# A nanobody against a sea urchin GH3 domain-containing protein

An aspartate on a target helix stood out in this site, hydrogen-bonded to both CDR1 and CDR2 of the starting nanobody. The target was the GH3 domain-containing protein-like sequence from Diadema antillarum. All structures here were predicted, and every outcome was computed from them, not measured.

Target sequence: MLSVLFRTGQMLNLRFEKLDQTVVLESVRAAVNRWPGRCMLEFAVAESTILTKDCPVVEPDELAPYYLFFIELQEAGKSLSDTEKQAIDEELRLRNSDYERLRREVSISHPRVFVVRPGTFDVLKDYLLENTGATANQYKVPRKLRTYVMVDTLLKGMV

Starting nanobody: QVQLQESGGGLVQAGSSLRLACAATGSTSDINVMGWYRQAPGKQRGMVAIISKLGSIKYADSVKGRFTISRDNAKNTVYLQMNSLKPEDTATYYCHALRPFGYPTSRDDLAYWGQGTQVTVSS

The two are predicted to dock like this:
């Protein structure tokens, strides 16, 4: 019945497409493989529904929800082109038919992809260690960003 | 305003060790991540090692197991211990501090950089 307990808290869901962590990880890895010369250090994903109106990347005219992907690349100072960023959406659409349908219907907007400077996820780690009871030895990068503070931390590291 | 001052570069033979140091002065209270980048002729500047205030560390794959980054928060100083040096490590090494300001609409530089110190490893 509840066979995916460790996945329930990490599942991404805007309109019942239910992107599990395996689909997300495989999609991101496949997209990165399409970017020759780029080395991914870390990534995380947020649902646009957690953004506040004061967030600088909020688009007031966008009515559909979307995912925000944060990708830390080793090659500092170089972002991805719009065409390179589209790889994330393409790989998700290949791996989840509900996501593909919702994108085609414009019920979910395209993901927004943000490249962040090396060290940006280390700033997030320091914040989480200071504000939770976790130790450095037990820390794992959250693949789903659940709070606006976590998103804000990564946005401040954008390239 | 932050100033980064590097020391410890030089010419060494393959297999040798060097230790780089970088001291940050000025408005350092908001600096979290510091580290080292390097640039060889004809190549892009790339991350070597970075360390946060609480000791979160990342290394480039090419230096893992050979280089060790450390930090003295009281002195605002970061160190890079470089062991088992190879000719491929030859580069200008730059101290780096991640600039902790603003959202992407800012036109300011994203990091503070030192002037660089040359490391040359002969075969």

Numbering runs sequentially along each chain, without an antibody scheme. The aspartate was target D126, on the same helical face as D122. The binder's framework lay against target L41, Q74, A76, K78 and P118, while CDR3 reached R117 and the region from D152 to M158. Each step mutated the baseline, the best nanobody up to that point.

## The D126 helix and the CDR3 flank

Step 1 combined K53V and R99P. In CDR2, K53 had hydrogen-bonded to target D126 through its backbone, while R99 in CDR3 had no regular partner. The variant scored far below the baseline. It could not be placed reliably, perhaps because branched valine or rigid proline distorted a loop.

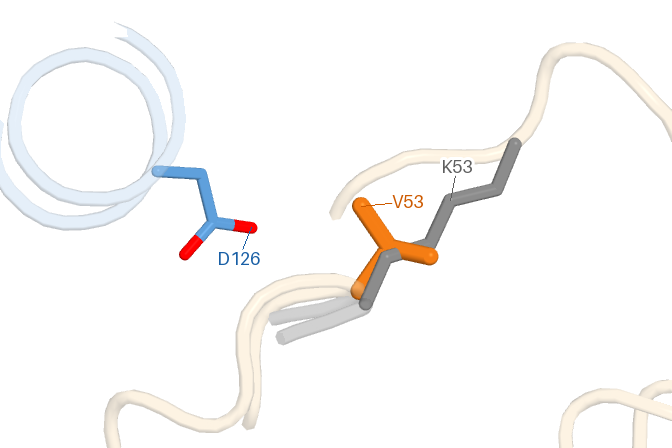
K53V overlaid on the baseline pose near target D126, with the old side chain gray, the new one orange and the target residue blue. These views use one predicted model apiece and draw its polar contacts as dashes; a bond that most other predictions lack is treated as absent in the text.

Step 2 introduced L54H, L98A and L110R. L54 had rested on target D126 and E130, its backbone bonded to D126. In CDR3, L98 had grazed target R117 through T120 and V123, and L110 had leaned on R117. This design ranked much lower, with no dependable pose. Losing the leucines may have weakened packing, and the new arginine may have repelled R117.

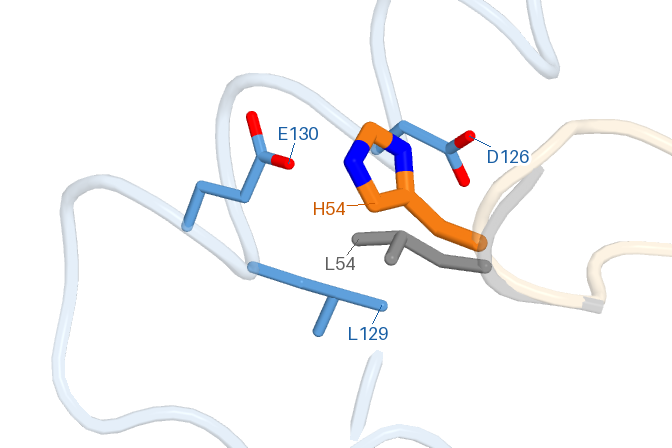
L54H overlaid beside target D126, L129 and E130.

Step 3 paired R99M, at a position without a steady contact, with L110N, which replaced the leucine against target R117. The result was a far better predicted binder and became the baseline. N110 hydrogen-bonded to the backbone of target K156, while M99 remained unengaged. Binder S52 gained packing against D122 and Y103 a hydrogen bond to Y148, although N32 lost its bond to D126 and I50 its packing on P118. The amide plausibly suited the exposed target backbone, but neither mutation was tested alone.

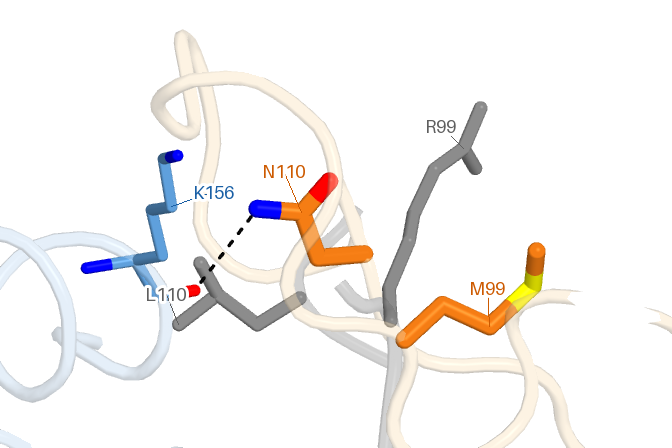
L110N and R99M, shown with target K156.

## The acidic helix face and the CDR3 tip

Step 4 made S52K, L54R and G102Q. S52 had touched target D122 and hydrogen-bonded to D126, L54 had met D126 and E130, and G102 had skimmed K156. By the model, binding became far less likely. No trustworthy complex emerged, suggesting that complementary charge could not compensate for long side chains in a tight turn.

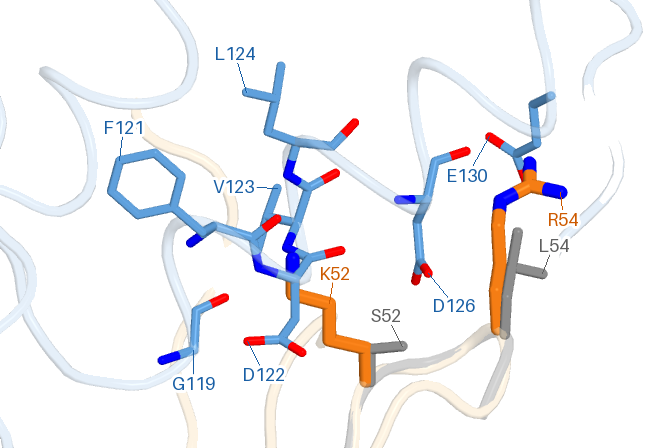
L54R and S52K overlaid near target D122, D126 and E130.

Step 5 brought together K53Y, K58H and R107E. K53 had supplied a backbone bond to target D126, and K58 had lain on L41 while forming salt bridges with E72 and D122. Binder R107 had contacted V159 and bonded to R117 through its backbone. The design fell far below the baseline, and its placement was uncertain. Histidine, shorter than lysine and mostly neutral, probably could not maintain the salt bridges.

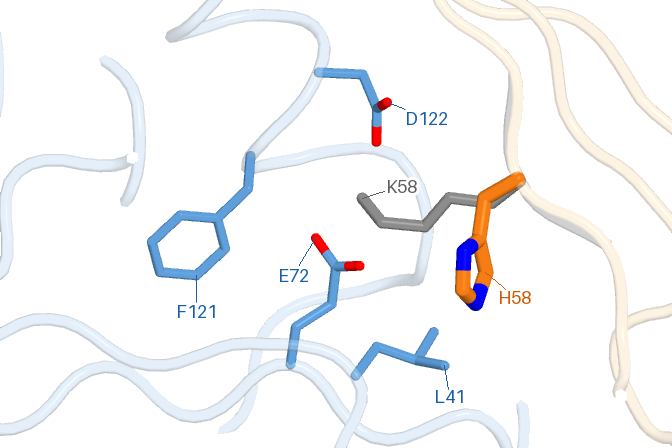
K58H overlaid among target L41, E72, F121 and D122.

Step 6 changed CDR3 with Y103N and D108S. Y103 had packed against target P56, D152, L155 and K156 and hydrogen-bonded to Y148 and D152, whereas D108 had only brushed R117. The ranking was essentially unchanged, and the baseline stayed. N103 just reached K156, S108 had no stable partner, N32 regained its D126 bond, and S52 lost its D122 packing. The tyrosine apparently mattered less than its contacts implied.

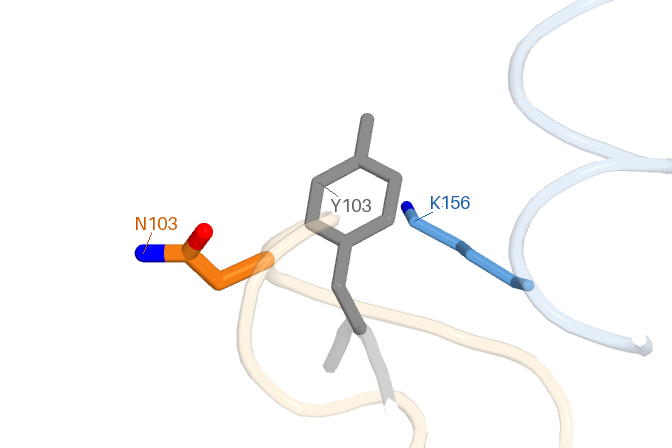
Y103N beside target K156.

Step 7 tested S52L, G102T and N110T. S52 had sat against target D122 and D126, G102 had been at the edge of K156, and N110 had bonded to that lysine's backbone. This was a much poorer predicted binder, without a credible pose. Leucine lacks serine's hydroxyl and needs more room, though the threonines may also have contributed.

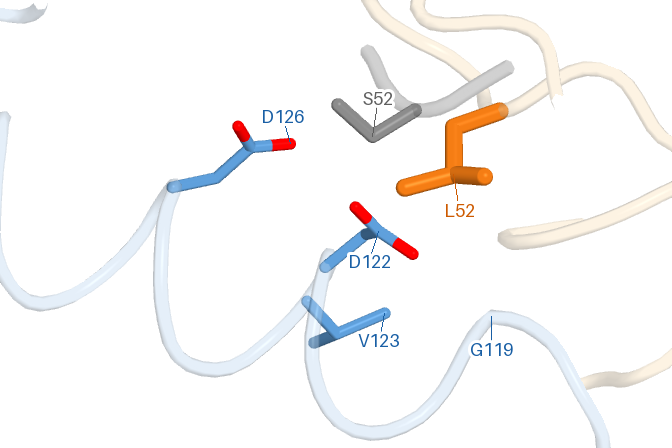
S52L among target G119, D122, V123 and D126.

Step 8 replaced the same D126-bonded serine through S52W, alongside S106N at a CDR3 position with no lasting contact. The variant ranked far lower. The model found no convincing arrangement, most likely because the indole could not fit against the helix.

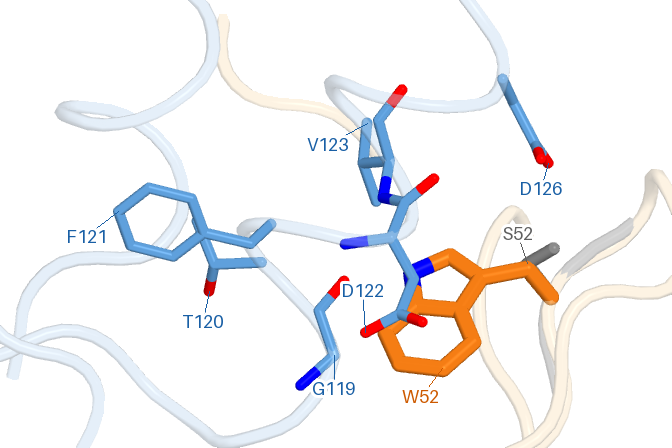
S52W overlaid near target G119, D122, V123 and D126.

Step 9 comprised I50L, S56V and D108Q. S56 had hydrogen-bonded to target D122 and packed against it and K125. I50 had only grazed P118, G119 and D122, as D108 had R117. The design scored far below the baseline and had no reliable pose. A reasonable suspect was valine, which offers a carboxylate no hydrogen bond.

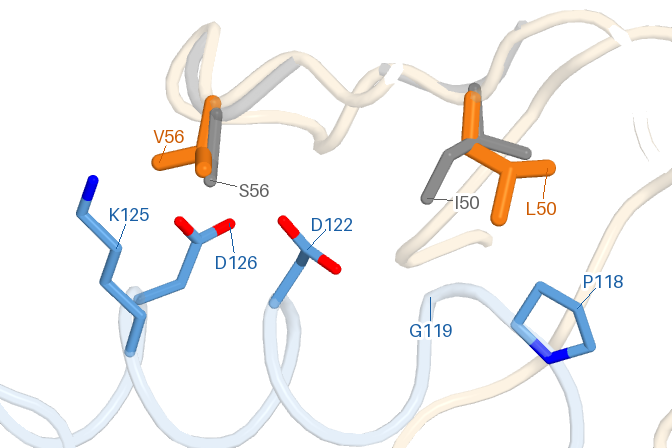
S56V and I50L overlaid near target P118, D122 and K125.

Step 10 joined N32Y in CDR1 to K53I and L54K. N32 had rested on target V123, the backbones of K53 and L54 had held D126, and L54 had also touched E130. Predicted binding was far poorer. With the complex unresolved, disruption of the CDR2 turn could only be inferred.

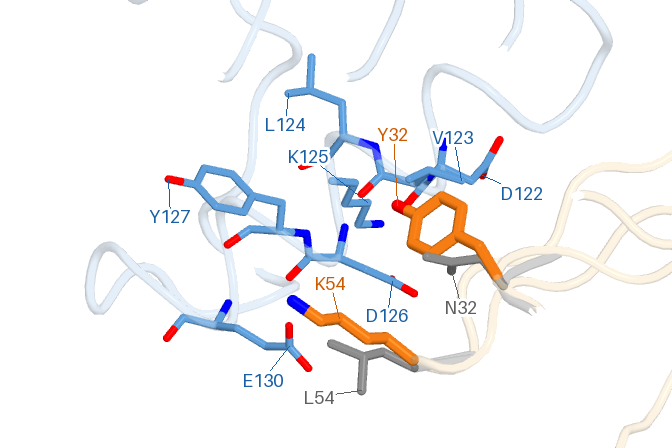
L54K and N32Y overlaid near target V123, D126 and E130.

Step 11 made L54I and H96F. L54 had engaged target D126 and E130, and H96 had lightly touched R117. The variant ranked lower. I54 packed against D126 and L129 but lacked the backbone bond, F96 grazed P118, and S52 and S56 both lost packing on D122. Branching close to the backbone may have shifted the turn, although H96F could have shared the blame.

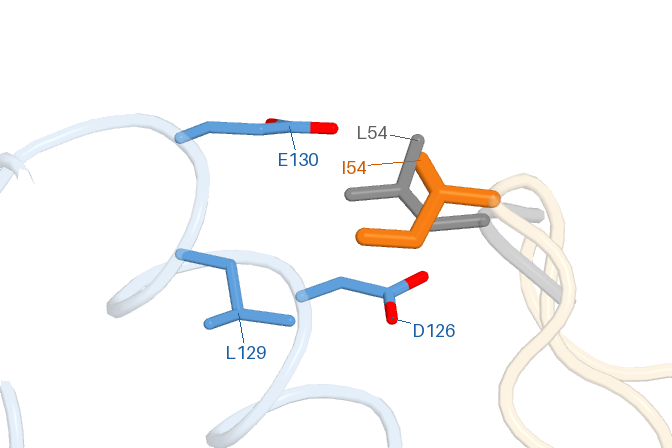
L54I beside target D126, L129 and E130.

## The R117 loop and its neighbours

Step 12 combined N32Y with R107Y. N32 had contacted target V123, while R107 had touched V159 and made a backbone bond to R117. The design scored above the baseline, and both mutations were carried forward. Y32 stayed on V123. Y107 kept the arginine's contacts and added packing against A76, G77 and R117. Framework M47 gained a backbone bond to Q74, and Y103 lost its bond to Y148. The ring at 107 probably helped by filling space and removing a positive charge near R117, though its effect was not isolated.

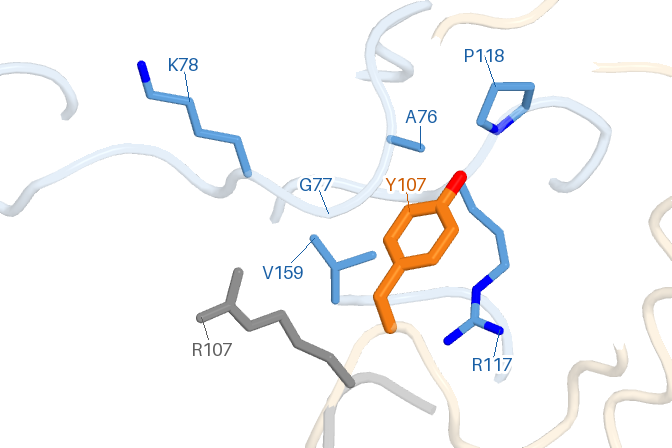
R107Y among target A76, G77, R117 and V159.

Step 13 tried I57A and L98M. I57 had been marginally in contact with target D122, and L98 by now lay against R117. The variant scored about level with the baseline and was not kept. Both new residues preserved those contacts. I50 gained packing on P118, while framework Y37 lost A76 and P118, and R45 lost its backbone bond to A76. These shifts seemed to have little net effect.

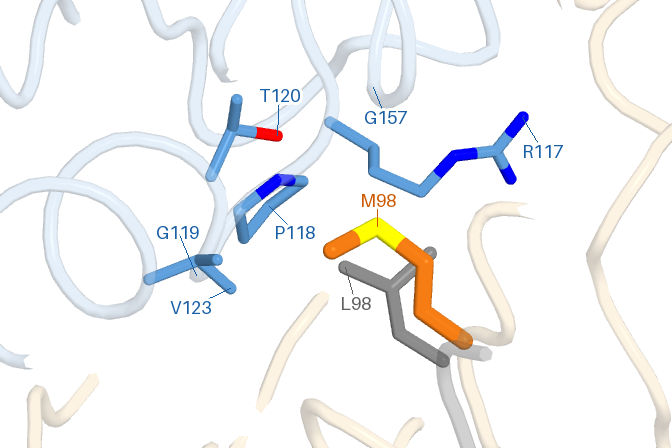
L98M near target R117, P118 and G157.

Step 14 introduced I50F and Y107E. I50 had packed against target G119 and D122, and Y107 had spanned A76, G77, R117 and V159. By the model, this design was less likely to bind. F50 added P118, but E107 had no persistent contact, and K58 lost L41 and its E72 salt bridge. Gains elsewhere, including a salt bridge from binder D109 to R117 in place of a backbone bond, did not compensate. Either losing the tyrosine or crowding K58 with phenylalanine could have explained the drop.

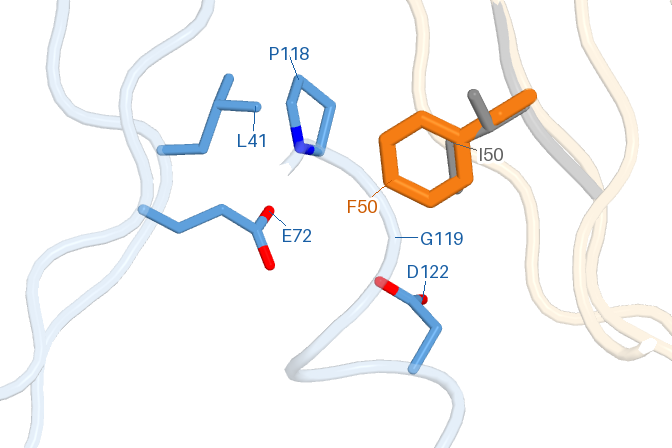
I50F among target L41, E72, P118, G119 and D122.

Step 15 made Y32N, K53G and L98M. Y32 had touched target V123, the K53 backbone had bonded to D126, and L98 had met R117. The design ranked higher and became the baseline. The new residues kept the same partners, so contacts did not explain the gain. Glycine may have relaxed the CDR2 turn, which would fit the poor results of designs with valine, isoleucine or tyrosine there, but none of these was tested alone.

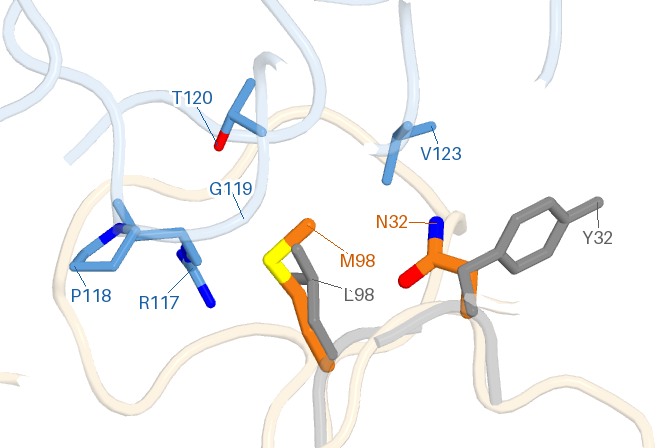
L98M and Y32N near target R117, G119 and V123.

Step 16 paired K58Y with Y103L. K58 had bridged target E72 and D122 beside L41, and Y103 had covered P56, D152, L155 and K156. The variant scored far below the baseline and could not be confidently positioned. Since an earlier design had tolerated losing Y103, removal of the lysine's charge was the likelier cause.

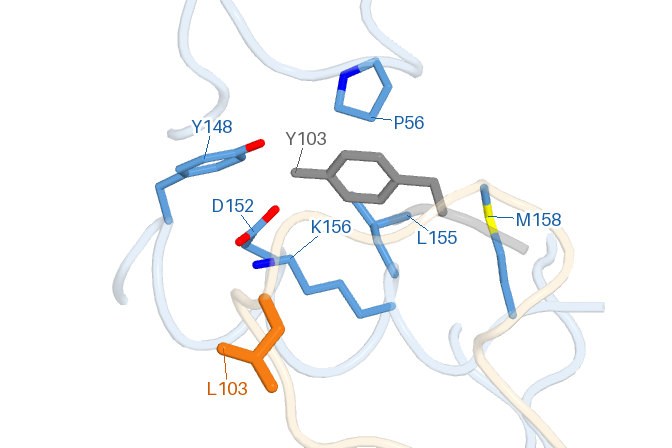
Y103L overlaid near target P56, D152, L155 and K156.

## The whole interface

The best design came from step 15. It carried K53G, L98M, R99M, R107Y and L110N, ranked far above the start, and had a confidently predicted interface.

Final nanobody: QVQLQESGGGLVQAGSSLRLACAATGSTSDINVMGWYRQAPGKQRGMVAIISGLGSIKYADSVKGRFTISRDNAKNTVYLQMNSLKPEDTATYYCHAMMPFGYPTSYDDNAYWGQGTQVTVSS

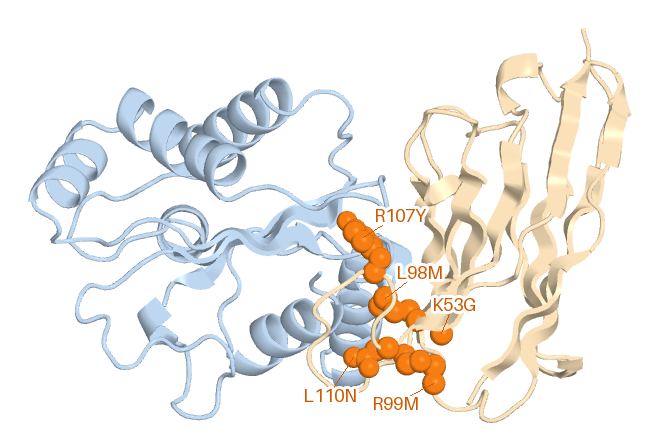
The final complex, with the target pale blue, the binder pale orange and side chains that differ from the start as orange spheres.

Because mutations always came in groups, preferences at single positions remained inferences. The predictions favored a compact CDR2 against the acidic helix: small hydroxyl side chains at binder positions 52 and 56 for target D126 and D122, glycine and leucine at 53 and 54 with their backbones bonded to D126, and lysine at 58 to bridge E72 and D122. Framework Y37, Q44, R45 and M47, never varied, held the target loop from Q74 to K78.

In CDR3, the predictions favored tyrosine at 107 against target A76, G77, R117 and V159, and leucine or methionine at 98 against R117. Asparagine at 110 with methionine at 99 was also favored, though the N110 bond was not among the final contacts. Position 103 appeared more forgiving. The changes to avoid, by the model, were bulk at 52, branching near the backbone at 53, 54 or 56, loss of the lysine at 58, and extra positive side chains forced into the CDR2 turn, however acidic the surface opposite.